Minibinder substitutions against an ESAT-6-like protein

Target, a bacterial ESAT-6-like protein: MKLTIDTVAVESISTTVEELIEQYKSQYQKVYESATNMSTYWDGDAKKTYVEKVEAFKTDFQNMVEVLVNYTIKLKAIAKRYNEAETNAKSIADKMSGIK

Starting binder, the first lead: EEEEKELMELLAELSAEFFEKILEQIEEEIEEELDKDPGNVEKILKKIKKIIKKIIKFLDVMPAALKDPGDAESAIAEMEKMI

Folding the sequences together gives this model.
Amino acid sequence: MKLTIDTVAVESISTTVEELIEQYKSQYQKVYESATNMSTYWDGDAKKTYVEKVEAFKTDFQNMVEVLVNYTIKLKAIAKRYNEAETNAKSIADKMSGIK
Amino acid sequence: EEEEKELMELLAELSAEFFEKILEQIEEEIEEELDKDPGNVEKILKKIKKIIKKIIKFLDVMPAALKDPGDAESAIAEMEKMI
């Protein structure tokens, strides 16, 4: 239905999403570091429980990164195909104009 | 102590529930939109952006919960609102 993609907007949002994925990884690292620094205020059983749960979360965090990256790659590929189709249509029109 | 252990288990359960809800949201909002209008890349990317920001906010709350048992209950209440 819609044949026009705002390429500048798509590129800008894609860059923001990639930056946010890196921020997500950084926040996950902060959670891990907080678990290792909590020994001052919590007893050993609570610390052990939390560290175990943070390790159990690791798969969930990694799976979520994969999901987000895969969608971003897929959407950039779709945008690239639309850009190529638009560029090809313009090239054909230009050739038709340039033919005597 | 048992109360502190229970608090950490609740934190873990909320985190697992949050990520499960996020996966459901991706399936409902992202996959459905891709099936309906795959050319609407900008709209779908904006949805992904919002989802990542929501995850980052959720993860920002967890370090505060770990610094002080008094802060843990407030952080858990905030995490529950995000779910």

All structures and outcomes here were computed, and none was confirmed by experiment.

1. For E4→A + L66→I, the predicted verdict on binding was neutral, and the lead was unchanged. In the binder's first helix, A4 settled against target W42, which the glutamate had only grazed. In the second, position 66 traded target M38 for A35, exchanging one nonpolar contact for another.

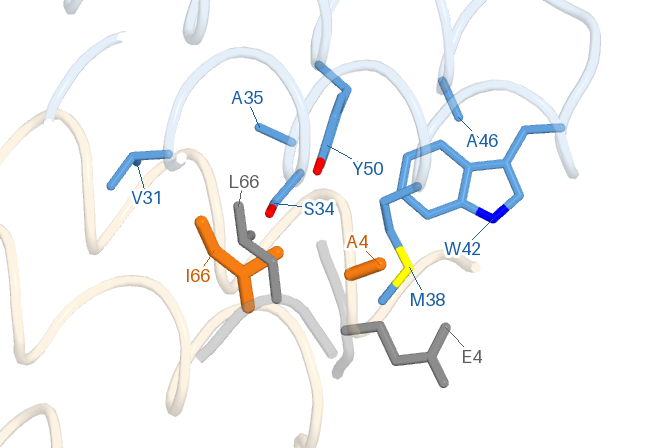
L66→I and E4→A near target A35, M38 and W42, with old side chains in gray, new ones in orange and target residues in blue. These views use one predicted model apiece and draw its polar contacts as dashes; some don't hold up in repeat predictions, and the text doesn't count them.

2. The L7→R + L59→K mutant was predicted to grip far less tightly than the current lead and could not be placed reliably on the target. Binder L7 had made no consistent contact, whereas L59 had rested against target Y24, Q27 and F61. A charge in that largely aromatic patch was the likelier cause, though neither substitution was tested alone.

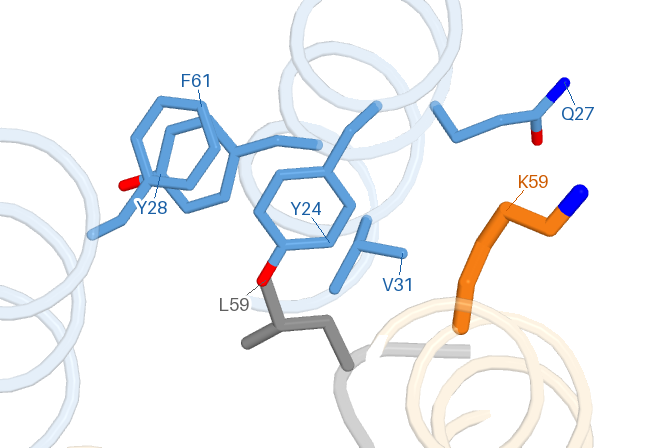
L59→K with target Y24, Q27 and F61.

3. The F19→P + L23→K mutant was modelled as a far weaker binder than the current lead, with no dependable bound arrangement. Both original residues had touched target M64, and F19 also met target F61. Proline removed the aromatic ring and, lacking a backbone amide hydrogen, probably disrupted the first helix.

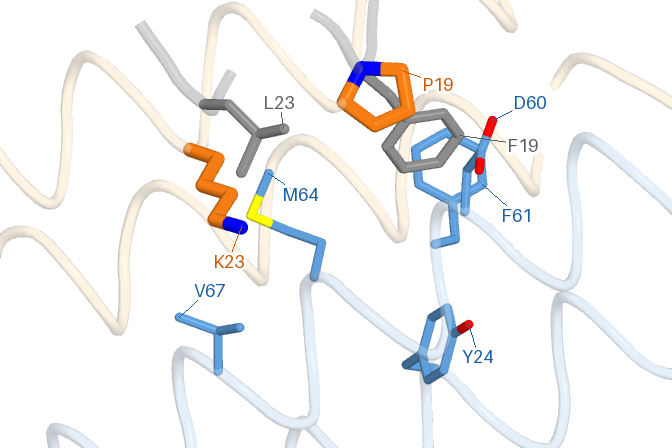
F19→P and L23→K with target F61 and M64.

4. Predicted binding after K5→M + L45→A was far worse than that of the current lead. Binder M5 gained contacts with target W42, A46 and Y50. In the second helix, however, A45 kept target I13 but no longer reached L75, and neighbouring binder K46 lost I13. Shortening the leucine plausibly left a hydrophobic gap.

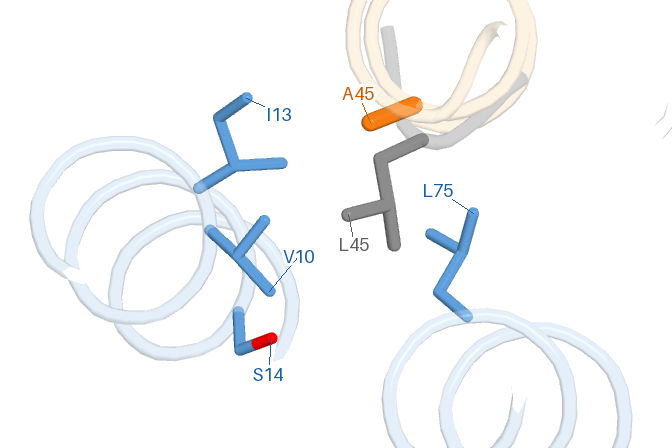
L45→A with target I13 and L75.

5. In silico, K5→M + I55→L raised affinity, and this mutant became the current lead. Binder M5 lay against target A46, T49 and Y50, a largely nonpolar surface where lysine had made little contact. Binder L55 retained target Y24 and M64. Either substitution could have supplied the gain, but the presence of K5→M here pointed to L45→A as the liability in mutant 4.

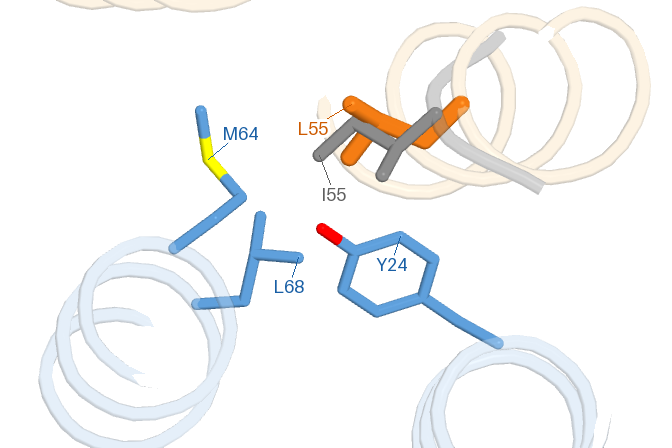
I55→L with target Y24, M64 and L68.

6. After E4→W + L45→F, the binder was expected to hold on about as tightly as the current lead, and neither substitution was kept. Binder W4 added target M38 to the W42 contact. F45 kept target I13 and L75 and also reached S14, V17 and T72. Position 45 apparently had room for a ring, although the broader contact brought no net benefit.

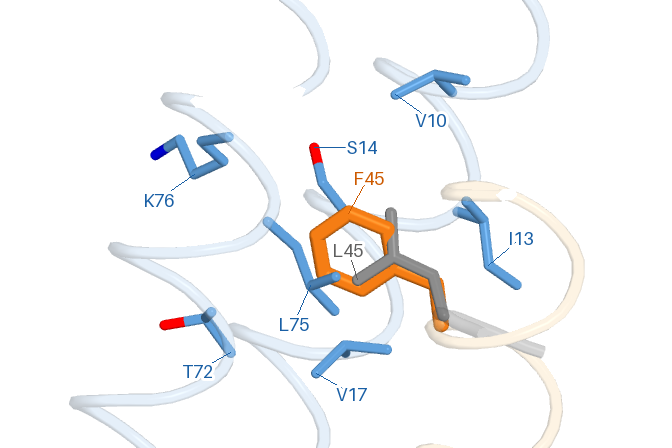
L45→F with target I13, S14, V17, T72 and L75.

7. For I52→L + D60→W, the computed verdict was unfavorable. In the second helix, L52 retained target L20, I21 and L68 and added V17, while binder W60 leaned on target Q27, which the aspartate had only brushed in the current lead. These added contacts did not explain the decline, and the pair was dropped.

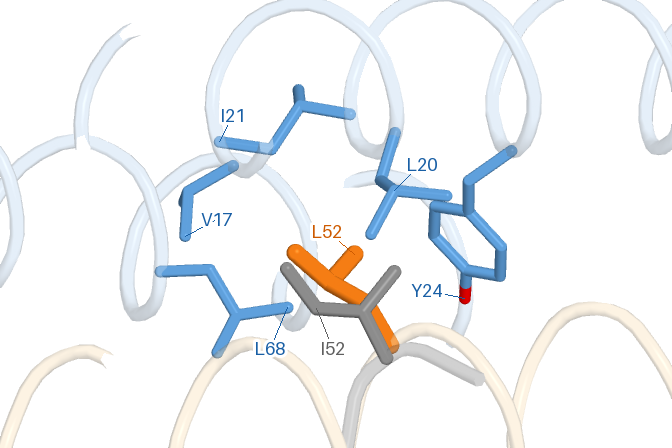
I52→L with target V17, L20, I21 and L68.

8. The L11→E + I44→V mutant was predicted to grip far less tightly than the current lead. Binder L11 had skirted target F57, whereas E11 lay against target K53 without forming a salt bridge. V44 still touched target L75, but binder I26 lost its contact with target Y71, and binder E31 its hydrogen bond to it. A carboxylate beside the hydrophobic interface may have been costly.

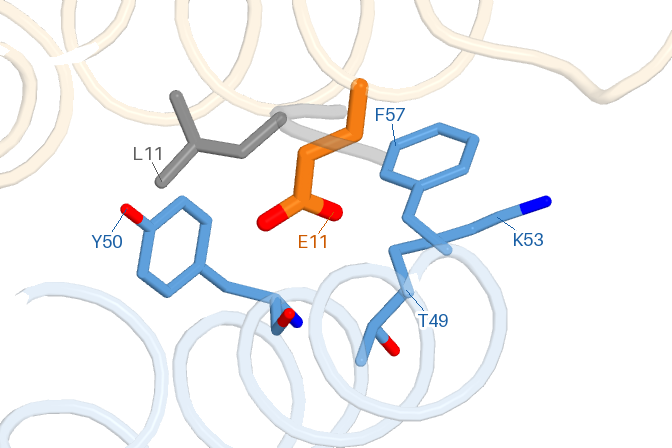
L11→E with target K53 and F57.

9. The A12→P + D60→P mutant was modelled as a far weaker binder than the current lead, and its position on the target was uncertain. Binder A12 had touched target F57, and binder D60 had grazed target Q27. With a proline in each of these helices, backbone distortion seemed a better explanation than the loss of such small contacts.

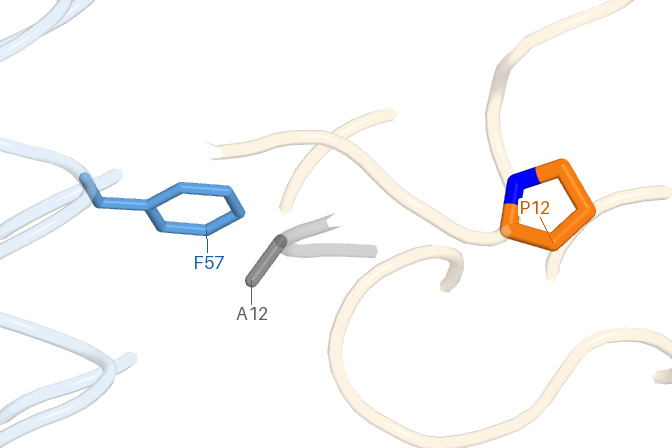
A12→P, laid onto the earlier design's pose, with target F57.

10. Predicted binding after E1→N + I48→L was better than that of the current lead, which this mutant replaced. In the second helix, I48 had only skimmed target V17, L68, Y71 and L75, whereas L48 sat firmly against V17. At the binder's N-terminus, N1 largely gave up the glutamate's contact with target W42, while binder M5 picked it up. Leucine's different branching may have fitted better, but its effect was not isolated.

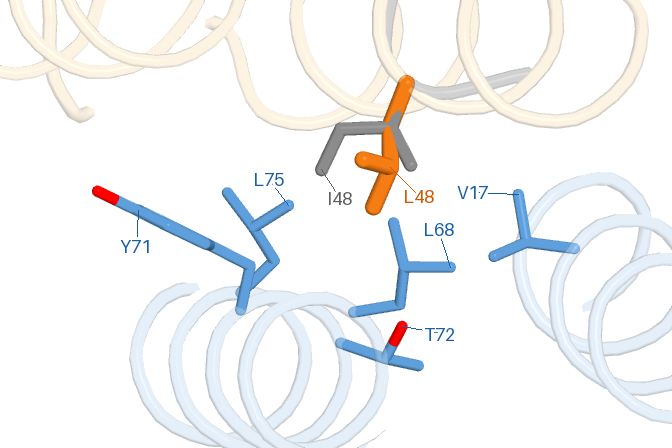
I48→L with target V17, L68, Y71 and L75.

11. In silico, V41→W + M62→F lowered affinity sharply relative to the current lead. Binder V41 had nestled among target V10, L75, I78 and A79; tryptophan lost V10 and L75 and reached toward Y82. Binder F62 kept target V31 but lost F57, and binder L48 came away from target V17. One or both rings were probably too bulky, at opposite ends of the second helix's binding face.

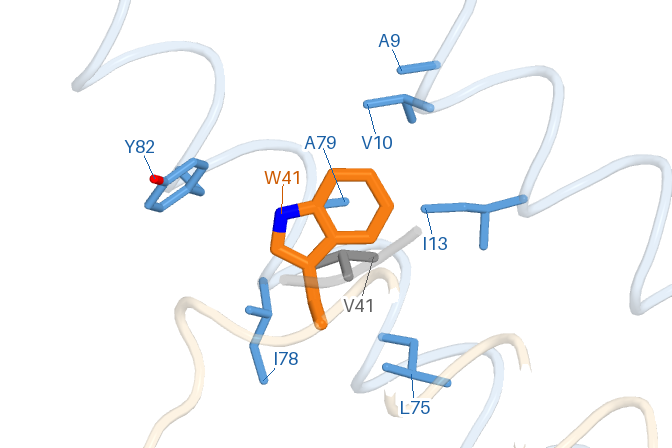
V41→W with target V10, L75, I78, A79 and Y82.

12. After E24→K + I44→A, the binder was expected to hold on about as tightly as the current lead, which stayed. Binder position 24 made no lasting target contact with either charge. A44 still touched target L75, and binder E31 gained a salt bridge to target K74. Tolerance of alanine at 44 suggested that L11→E, rather than I44→V, had harmed mutant 8.

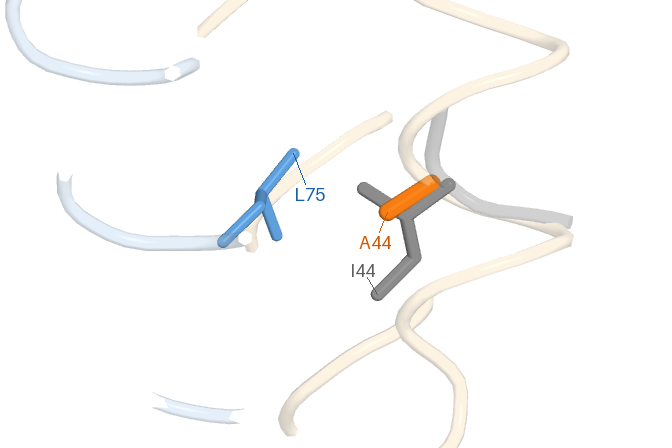
I44→A with target L75.

13. For S15→T + K36→R, the predicted verdict was neutral, and neither was retained. Threonine's extra methyl group let binder position 15 meet target F57 and F61, but binder F19 and L59 both lost F57, so packing seemed to be redistributed rather than improved. Binder position 36 stayed clear of the target.

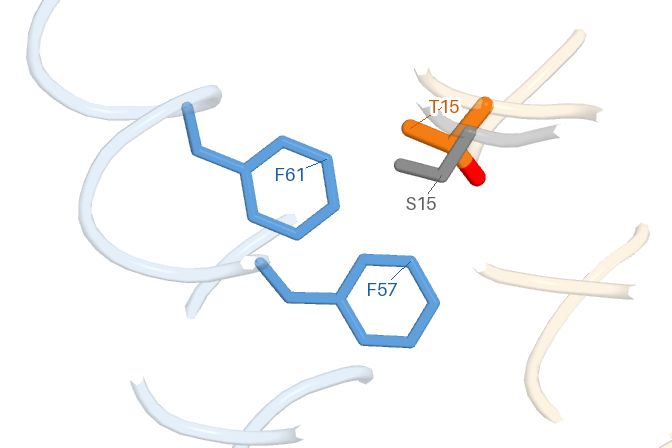
S15→T with target F57 and F61.

14. The L23→R + D35→E mutant was modelled as gripping about as tightly as the current lead and was set aside. Binder R23 only brushed target D60 and M64, while binder I26 took up contact with M64. Position 35 remained outside the interface. Since position 23 accepted a positive charge, F19→P looked the likelier problem in mutant 3.

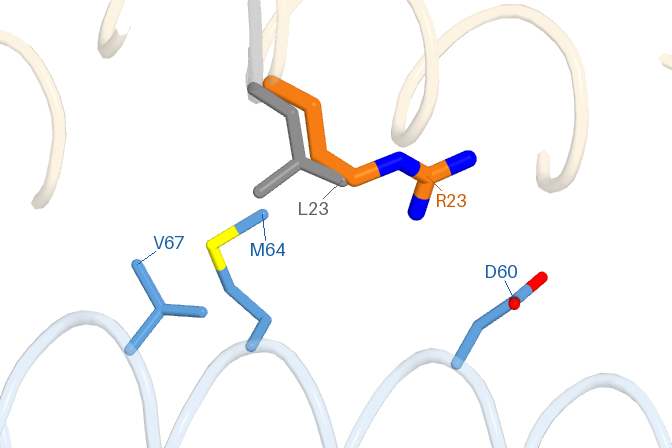
L23→R with target D60 and M64.

15. The I22→T + P38→I mutant was predicted to be a weaker binder than the current lead. Binder T22 still touched target M64, but binder F19 lost it. In the binder's connecting loop, I38 gained contact with target Y82. A hydroxyl beside the methionine, or the loss of a loop-stiffening proline, could have outweighed that gain.

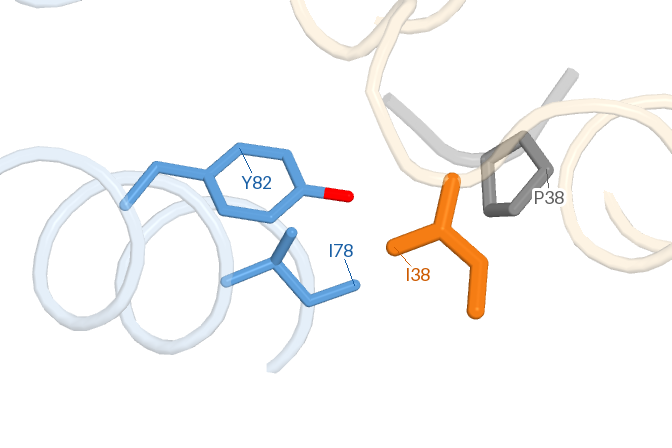
P38→I with target I78 and Y82.

16. Computed binding after E4→R + A12→Q was on par with that of the current lead, which was retained. Binder R4 extended the contact with target W42 to M38 and Y41, and Q12 touched target K53 as alanine had. Position 4 had now accepted small, aromatic and charged side chains, suggesting an undemanding edge site.

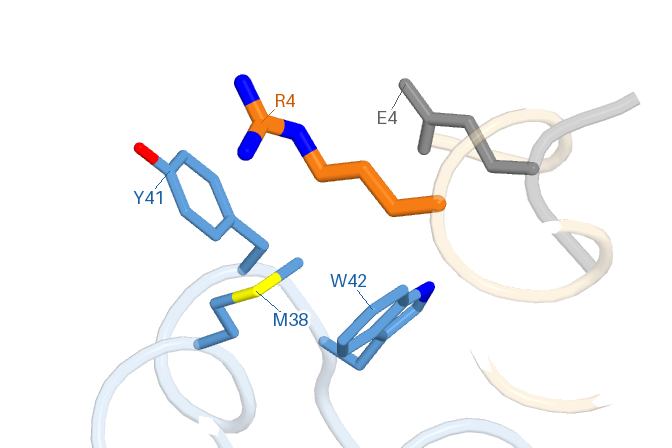
E4→R with target M38, Y41 and W42.

17. In silico, E42→Y + L66→R left affinity essentially unaltered, and the pair was not adopted. Binder Y42 removed a like-charge pairing with target D6 and lay against target A9, V10 and I13. Binder R66 gave up target A35, and binder L59 and P63 lost target V31. Gains at one end of the helix may have offset losses at the other.

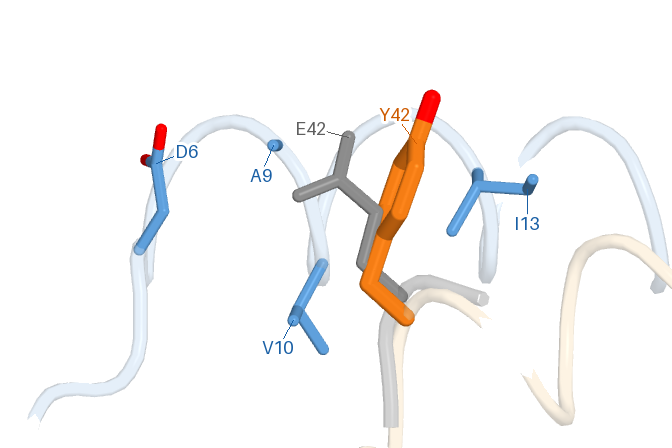
E42→Y with target D6, A9, V10 and I13.

The best design was mutant 10, carrying E1→N + K5→M + I48→L + I55→L. It was predicted to bind far better than the starting design, with a confidently modelled interface.

Final binder: NEEEMELMELLAELSAEFFEKILEQIEEEIEEELDKDPGNVEKILKKLKKIIKKLIKFLDVMPAALKDPGDAESAIAEMEKMI

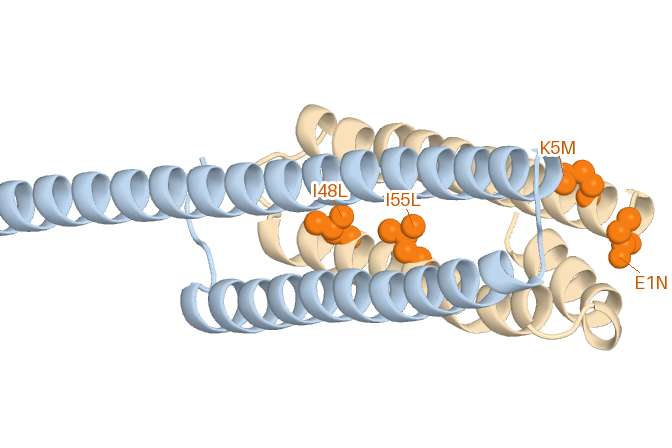
The final complex, with the target in pale blue, the binder in pale orange and side chains differing from the start as orange spheres.

The predictions favored a long hydrophobic face spread over two unbroken helices. On the binder's second helix, this meant compact V41 against target V10, L75, I78 and A79, and a large nonpolar residue at 45 spanning target I13 and L75. Aliphatic L48, I52, L55, I56 and L59 followed the target surface from V17 and L20 through Y24 to F57, with flexible M62 against target V31 and F57.

On the first helix, the favored design placed methionines at 5 and 8 against target W42, A46 and Y50, and F19 and I22 against target M64. Binder I26, I30 and L34 surrounded target Y71, which hydrogen-bonded to binder E31. Binder positions 4, 23, 24, 35, 36, 44 and 66 appeared permissive.

The predictions argued against helical prolines, charge at 11 or 59, alanine at 45, and the combination of bulky rings at 41 and 62. More tentatively, they disfavored I52→L + D60→W and I22→T + P38→I. Because substitutions came in pairs, all single-position preferences remained inferences, and extra contacts alone were a poor guide to predicted affinity.